The starting design was an 83-residue minibinder of three helices, set against Endonuclease VII from Caudoviricetes, or possibly one domain of it.

Target sequence: MCPNHPDRPVKSRGLCGSCYDRELKRENPEYAERQRQNRREWGERPESQQKMRDNEARYRRKYGSRAHREYGITREEYDAYMAKPCGICGEPSKHLDHNHTTGEIRGGLCHRCNLGLGYYEGWFLEHRHAALKWIGAE

Starting binder sequence: SEEEKKKEKARDKLIKKAAKVANAIDPYKDNPDLSEDSAMSDIDDLFEEFLEAAAEYKDVSGTDIAEKIKKSFVKDMEASSFQ

Every structure here was predicted, and each verdict on binding rests on a computed assessment of the interface, with nothing measured.

The binder's first helix lay along the target from Trp42 to Arg69, with binder Ile15, Ala18 and Ala22 gathered around target Tyr59. The second helix met a basic patch, where binder Asp37, Asp42, Asp44 and Asp45 paired with target Lys11, Lys25, Arg8 and Arg22, respectively. From the third helix, binder Ile69 leaned on target Tyr63.

## Mutant 1: positions 31 and 82

The binder received threonine in place of Asn31, a loop residue resting on target Trp42, and leucine in place of Phe82, which had no lasting contact from the third helix. The prediction hardly moved, and the starting design remained the parent sequence. Thr31 only grazed target Trp42 and Arg45, and Leu82 stayed clear, suggesting that both sites were peripheral.

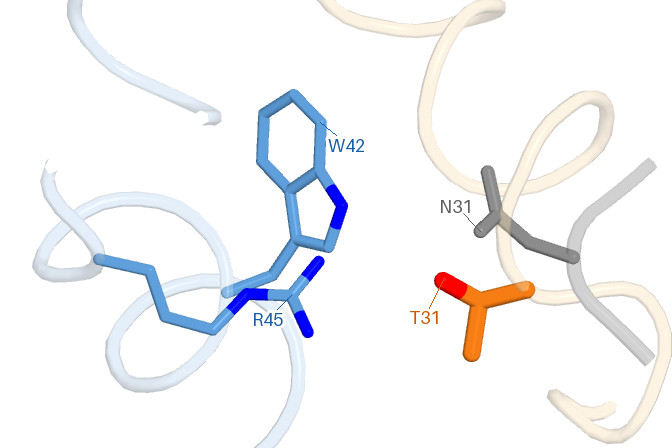
Threonine (orange) in place of binder Asn31 (gray), with target Trp42 and Arg45 in blue. Throughout, dashed lines are the polar contacts of just the one model drawn; only those that persist from model to model count as bonds in the text.

## Mutant 2: positions 31 and 44

Lysine went in place of Asn31, beside target Trp42, and tyrosine in place of Asp44, which bonded to target Arg8 and Ser18. This mutant came out behind in the prediction. Lys31 lost touch with the target, while Tyr44 lay against the aspartate's old partners without bonding to them. The missing salt bridge was a plausible cost, though either mutation could have contributed.

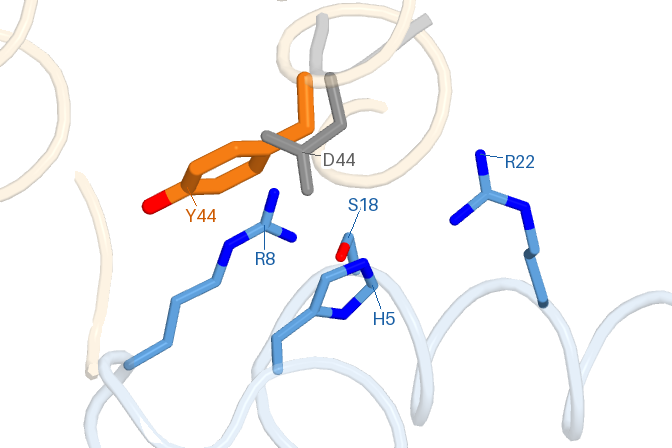
Tyrosine in place of binder Asp44, with target Arg8, Ser18 and Arg22.

## Mutant 3: positions 22 and 41

Glutamate in place of Ala22, which touched target Tyr59, came with threonine in place of Ser41, a second-helix residue hydrogen-bonded to target Asp21 and Lys25. The model rated the pair level with the parent sequence, which stayed. Glu22 bonded to target Arg58 and Tyr59; Thr41 held target Asp21 but let go of Lys25. Gains and losses may have cancelled.

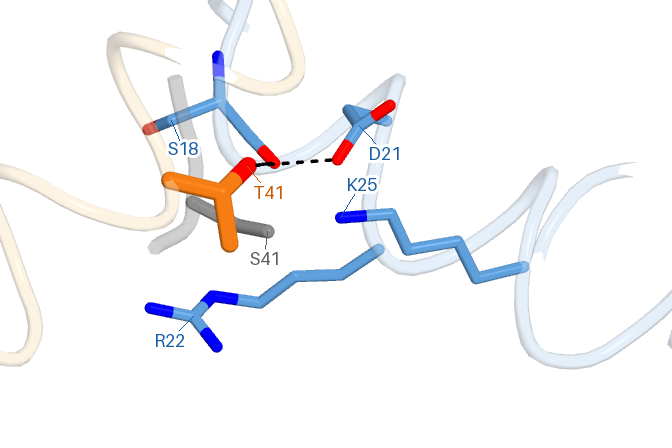
Threonine in place of binder Ser41, with target Ser18, Asp21, Arg22 and Lys25.

## Mutant 4: positions 44 and 76

Here glutamate stood in place of Asp44, the partner of target Arg8 and Ser18, and isoleucine in place of Asp76, which brushed target Arg58 from the third helix. Predicted binding was about the same. Ile76 made no stable contact, while Glu44 kept the aspartate's bonds and also reached target Arg22. An acid of either length seemed to suit this basic patch.

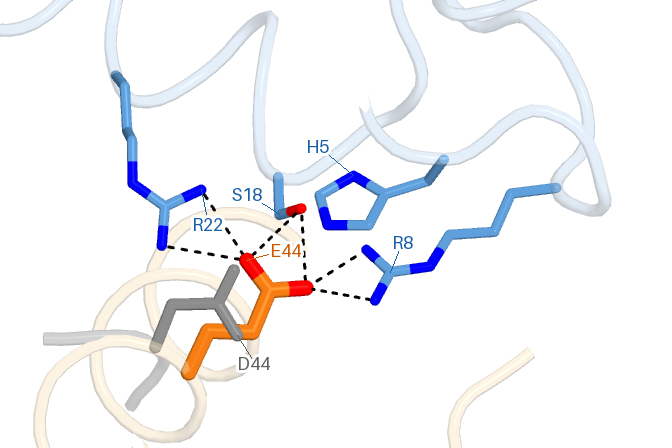
Glutamate in place of binder Asp44, with target Arg8, Ser18 and Arg22.

## Mutant 5: positions 11 and 38

This mutant had glutamine in place of Arg11 and valine in place of Ser38. The first-helix arginine had bonded to the backbone of target Tyr63 while lying near target Arg69; the second-helix serine had bonded to target Gln35. The pair came out ahead in the prediction and became the parent sequence.

Gln11 hydrogen-bonded to target Arg69 and to the backbone of target Tyr63 and Ser65. Val38 held target Gln35 through its own backbone. Replacing a repulsive positive charge with a neutral amide, able to both donate and accept hydrogen bonds, probably helped, but the valine's share was not separated.

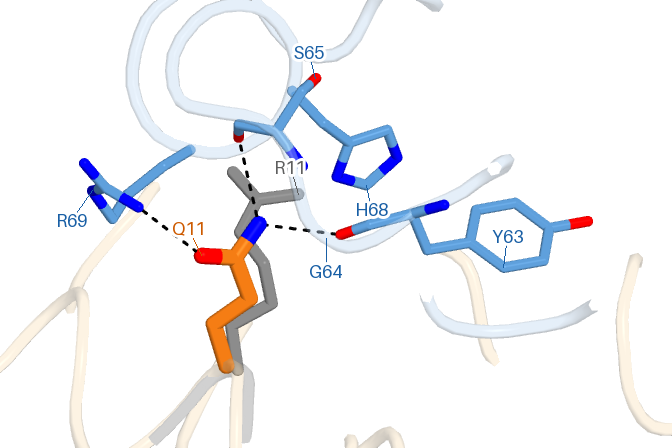
Glutamine in place of binder Arg11, the old binder overlaid on the new pose, with target Tyr63, Ser65 and Arg69.

## Mutant 6: positions 41 and 57

Isoleucine in place of Ser41 removed a hydroxyl beside target Asp21 and Lys25. Further along the second helix, glutamine in place of Tyr57 removed a ring that lay against and bonded to target His68. By the model, this mutant was far less likely to bind. Ile41 merely skimmed target Arg39, and Gln57 found no regular partner. A bulky hydrophobic group probably fitted the serine's polar site poorly, though losing the tyrosine could have mattered as much.

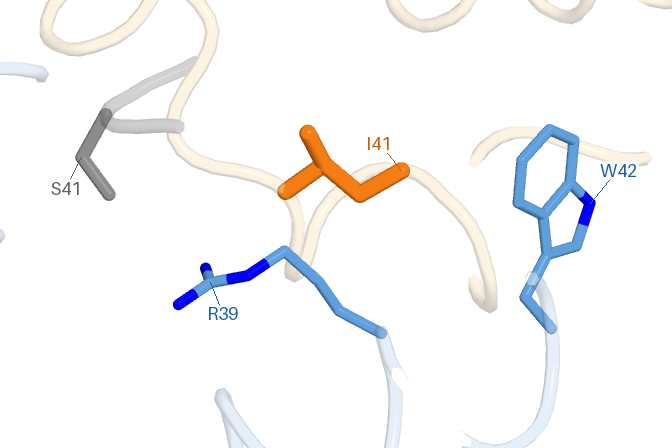
Isoleucine in place of binder Ser41, the old binder overlaid on the new pose, with target Arg39 and Trp42.

## Mutant 7: positions 27 and 68

Arginine went in place of Pro27, which met target Trp42 from late in the first helix, and glutamate in place of Lys68, which just reached target Tyr63 from the third. The prediction put this mutant ahead, and both mutations joined the parent sequence.

Arg27 lay against target Arg39 and Trp42, and Glu68 settled against target Tyr63 with a hydrogen bond. Arginine's flat, charged end often favors aromatic rings, and a carboxylate readily accepts a bond from tyrosine, so either could explain the gain.

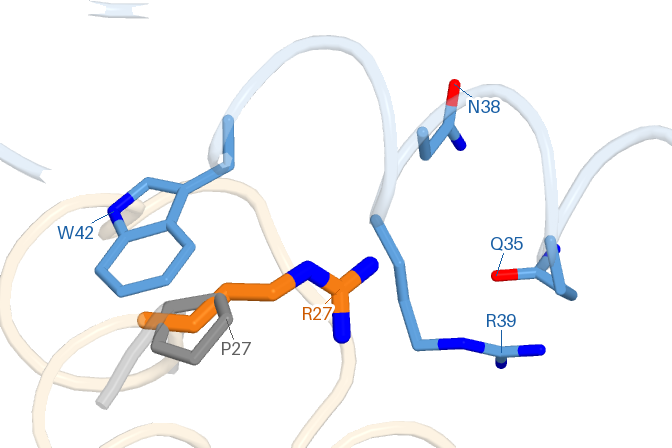
Arginine in place of binder Pro27, with target Arg39 and Trp42.

## Mutant 8: positions 27 and 40

Methionine in place of Arg27, the neighbor of target Arg39 and Trp42, was paired with glutamate in place of Met40, whose backbone bonded to target Ser18. The mutant fell behind in the prediction. Met27 kept only the tryptophan contact, and Glu40 touched target Ser18 without the backbone bond. Either loss might have been responsible.

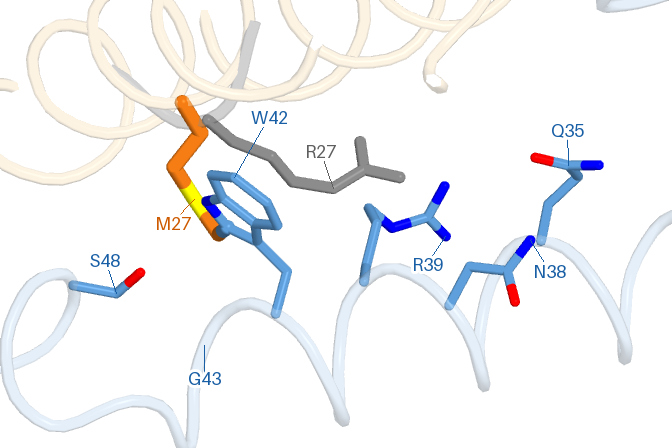
Methionine in place of binder Arg27, with target Arg39, Trp42 and Ser48.

## Mutant 9: positions 7 and 38

The binder took arginine in place of Lys7, a first-helix partner of target Glu70, and asparagine in place of Val38, which rested on target Gln35. The model saw little difference, and neither was kept. Arg7 preserved the salt bridge, and Asn38 added a hydrogen bond to target Asp21. Position 38 apparently did not need to be hydrophobic.

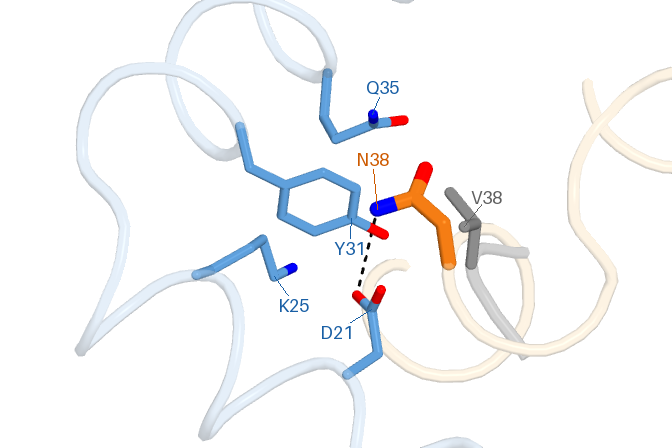
Asparagine in place of binder Val38, with target Asp21 and Gln35.

## Mutant 10: positions 11 and 27

Two starting residues returned: arginine in place of Gln11, which bonded to target Arg69 and nearby backbone, and proline in place of Arg27, which contacted target Arg39 and Trp42. Binding became less likely, by the model. Arg11 again faced the like charge of target Arg69, and Pro27 touched only the tryptophan. Since binder Val38 and Glu68 remained, at least one of Gln11 and Arg27 evidently mattered.

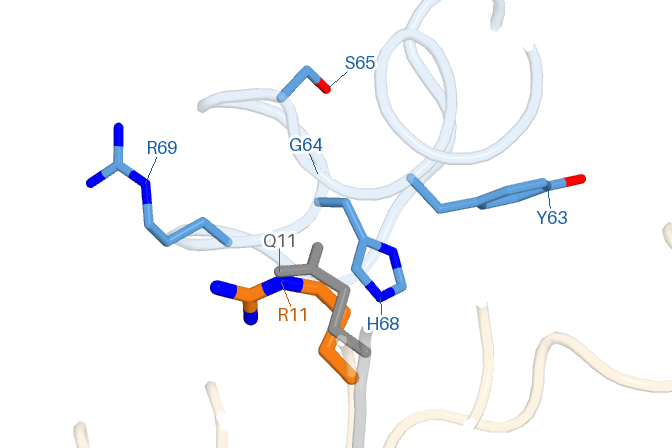
Arginine in place of binder Gln11, with target Tyr63, Ser65 and Arg69.

## Mutant 11: positions 22 and 63

Phenylalanine was put in place of Ala22, by now against target Asn55, and glutamate in place of Thr63, a loop residue touching target Gly72. The result trailed the parent sequence in the prediction. Phe22 reached target Tyr59, but Glu63 disengaged, and binder Glu8 lost its salt bridge to target Arg69. The large ring may have shifted the first helix, or the loop contact may have been important.

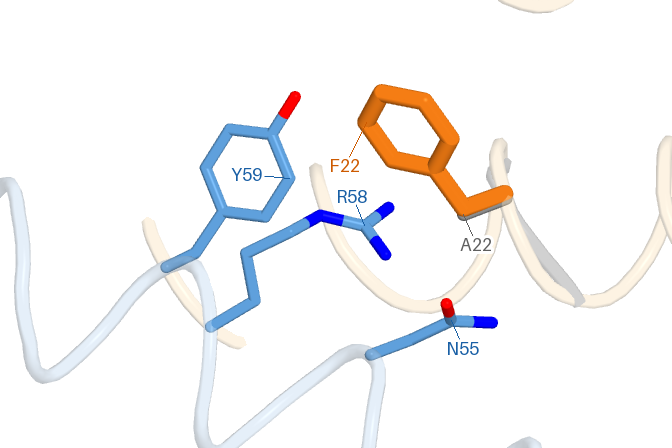
Phenylalanine in place of binder Ala22, with target Asn55, Arg58 and Tyr59.

## Mutant 12: positions 23 and 27

Threonine in place of Asn23, which touched target Met52 and bonded to Asn55, accompanied methionine in place of Arg27, beside target Arg39 and Trp42. The model judged this mutant less likely to bind. Thr23 preserved the asparagine's contacts, while Met27 lay among target Trp42, Glu47, Ser48 and Lys51, away from Arg39. As in mutant 8, binder Asp26 and Asp30 lost hold of target Trp42, which cast suspicion on the shared methionine.

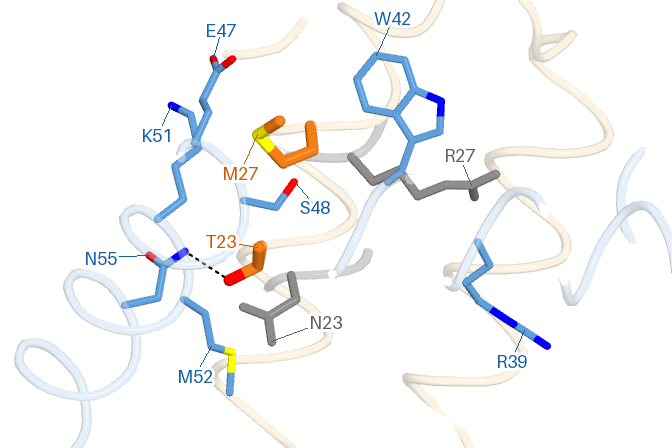
Methionine in place of binder Arg27 and threonine in place of Asn23, with target Arg39, Trp42, Met52 and Asn55.

## Mutant 13: positions 11 and 19

Glutamate went in place of Gln11, bonded to target Tyr63, Ser65 and Arg69, and valine in place of Ala19, against target Asn55 and Glu56. The prediction was roughly a tie, leaving the parent sequence unchanged. Glu11 retained only contact with target Gly64, while Val19 added target Tyr59. Perhaps avoiding a positive charge at position 11 mattered more than the hydrogen bonds, or the valine compensated.

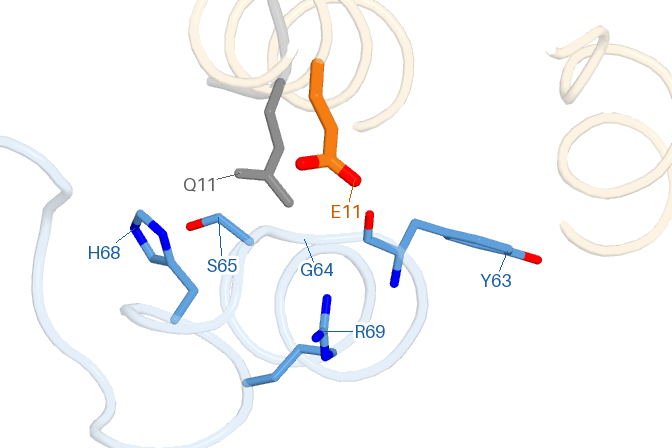
Glutamate in place of binder Gln11, with target Gly64, Ser65 and Arg69.

## Mutant 14: positions 8 and 41

Glycine stood in place of both Glu8, salt-bridged to target Arg69, and Ser41, bonded to target Ser18, Asp21 and Lys25. In the prediction, the pair came out behind. Both glycines made only glancing contact. The lost polar bonds were a likely cause, and glycine's flexibility may also have loosened the helices.

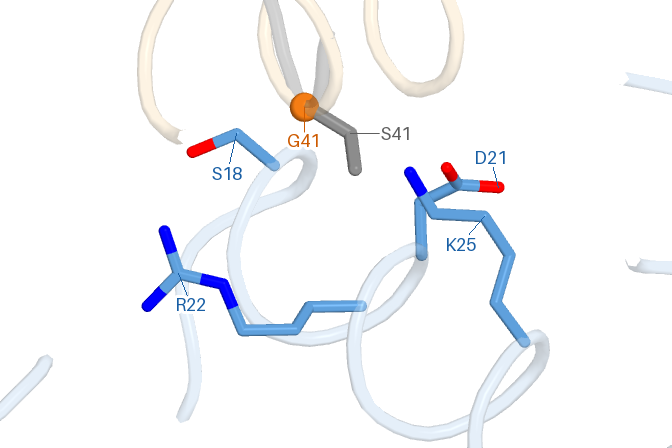
Glycine in place of binder Ser41, with target Ser18, Asp21 and Lys25.

## Mutant 15: positions 8 and 30

This mutant combined alanine in place of Glu8, the partner of target Arg69, with glutamate in place of Asp30, which bonded to target Trp42 and Lys51. It drew level in the model and was not carried forward. Glu30 maintained those bonds, and Ala8 still touched the arginine. That salt bridge thus looked dispensable, pointing to position 41 or glycine's flexibility in mutant 14.

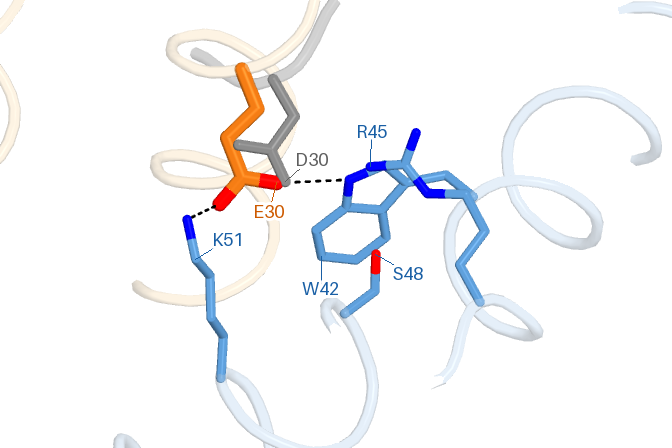
Glutamate in place of binder Asp30, with target Trp42 and Lys51.

## Mutant 16: positions 22 and 30

Tyrosine in place of Ala22, next to target Asn55, came with methionine in place of Asp30, the acid bonded to target Trp42 and Lys51. The modelled chance of binding dropped. Tyr22 spread over target Asn55, Arg58 and Tyr59, while Met30 kept its neighbors but lost the polar bonds. The missing acid could explain this, though both aromatic mutations at position 22 had now appeared in losing mutants.

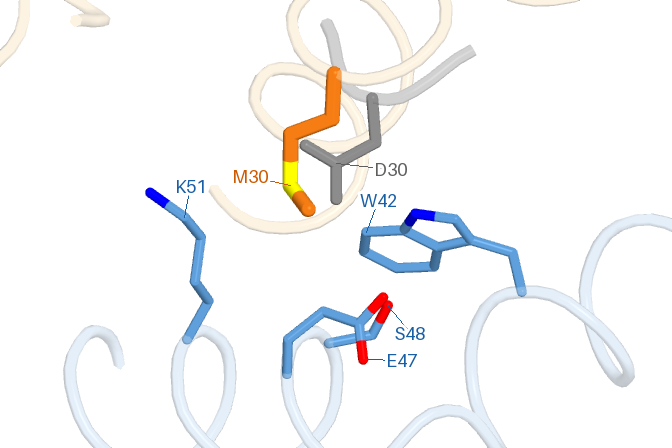
Methionine in place of binder Asp30, with target Trp42 and Lys51.

## Mutant 17: positions 23 and 72

The binder received tryptophan in place of Asn23, beside target Met52 and Asn55, and tyrosine in place of Ser72, which bonded to target Tyr59 from the third helix. Predicted binding stayed much as it was. Trp23 reached across target Arg39, Trp42, Ser48 and Met52, and Tyr72 met target Tyr59, Lys62 and Tyr63. Binder Asp26, Asp30 and Phe73 lost contacts, however, so the rings may simply have traded one interaction for another.

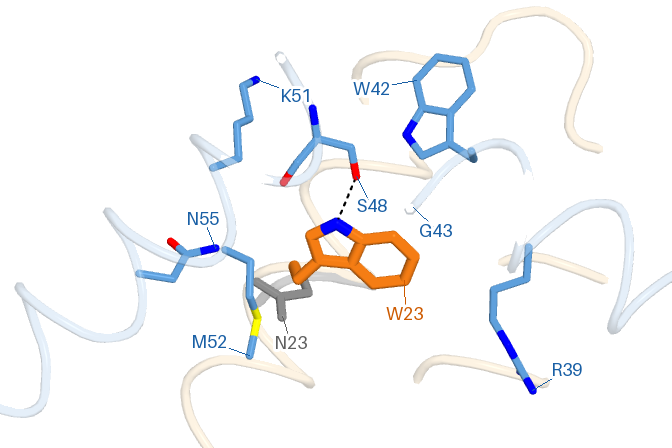
Tryptophan in place of binder Asn23, with target Arg39, Trp42, Ser48 and Met52.

## Mutant 18: positions 27 and 38

Lysine went in place of Arg27, against target Arg39 and Trp42, and aspartate in place of Val38, against target Gln35. The model placed this mutant behind the parent sequence. Lys27 kept both neighbors but brought its charge close to target Arg39. Asp38 paired with target Lys25 and Arg39, yet sat near target Asp21, and binder Asp42 lost its bridge to that lysine. Repulsion at either site may have outweighed the new pairings.

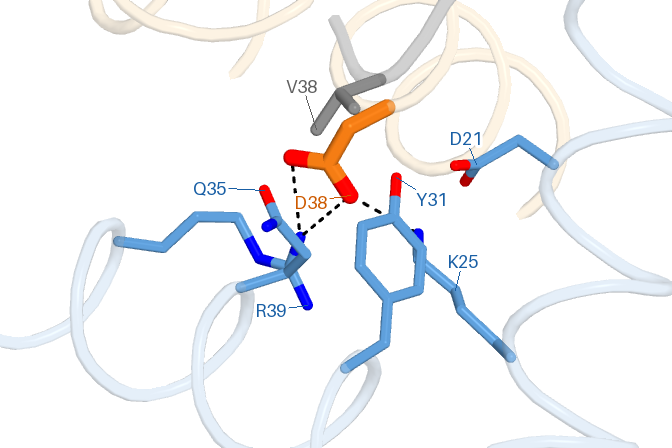
Aspartate in place of binder Val38, with target Asp21, Lys25, Gln35 and Arg39.

## Mutant 19: positions 42 and 68

Glutamate in place of Asp42 lengthened an acid paired with target Lys25 and Arg39, while aspartate in place of Glu68 shortened one bonded to target Tyr63. The prediction was essentially unchanged, and neither was adopted. Glu42 held only the arginine, and Asp68 scarcely reached the tyrosine. The contacts did not explain why these losses cost so little.

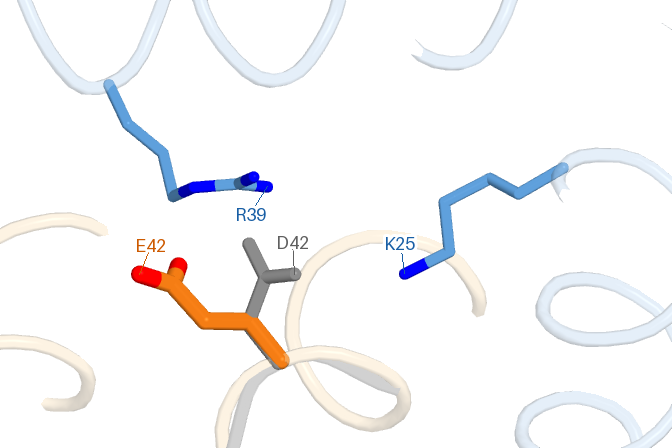
Glutamate in place of binder Asp42, with target Lys25 and Arg39.

## What the target wanted

The best design was mutant 7, which came out far ahead of the start in the prediction, with a confidently modelled interface. It carried glutamine in place of Arg11, arginine in place of Pro27, valine in place of Ser38 and glutamate in place of Lys68.

Final binder sequence: SEEEKKKEKAQDKLIKKAAKVANAIDRYKDNPDLSEDVAMSDIDDLFEEFLEAAAEYKDVSGTDIAEEIKKSFVKDMEASSFQ

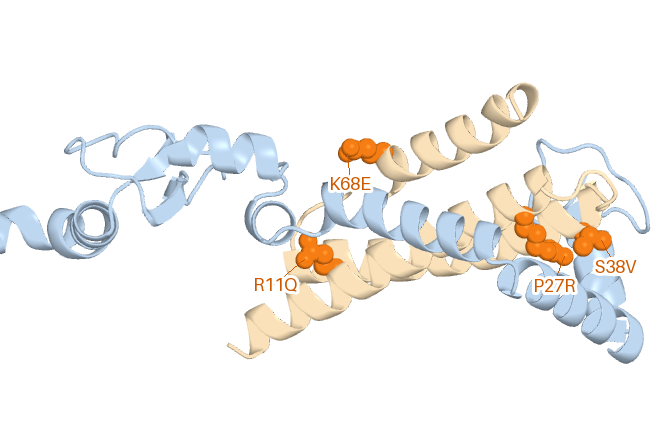
The final complex, with the target pale blue, the binder pale orange and side chains that differ from the start as orange spheres.

The predictions favored an acidic second helix, with binder positions 37, 42, 44, 45 and 48 facing the target's arginines and lysines, and another acid at position 30 for target Lys51. Aspartate or glutamate served at 30, 42 and 44. Around target Tyr59 and Tyr63, binder Ile15, Ala18, Ile65, Ile69 and Phe73 supplied hydrophobic contact, though none was varied.

They also favored glutamine at binder position 11 near target Arg69, arginine at 27 against target Trp42, and a small hydroxyl-bearing side chain at 41 beside target Asp21. An uncharged residue suited position 38, and tyrosine at 57, against target His68, looked worth keeping.

Because mutations came in pairs, these single-site preferences remained inferences. On that footing, the predictions argued against arginine at 11, aromatic rings at 22, replacing Arg27, aspartate at 38, isoleucine or glycine at 41, and removing the acids at 30 or 44.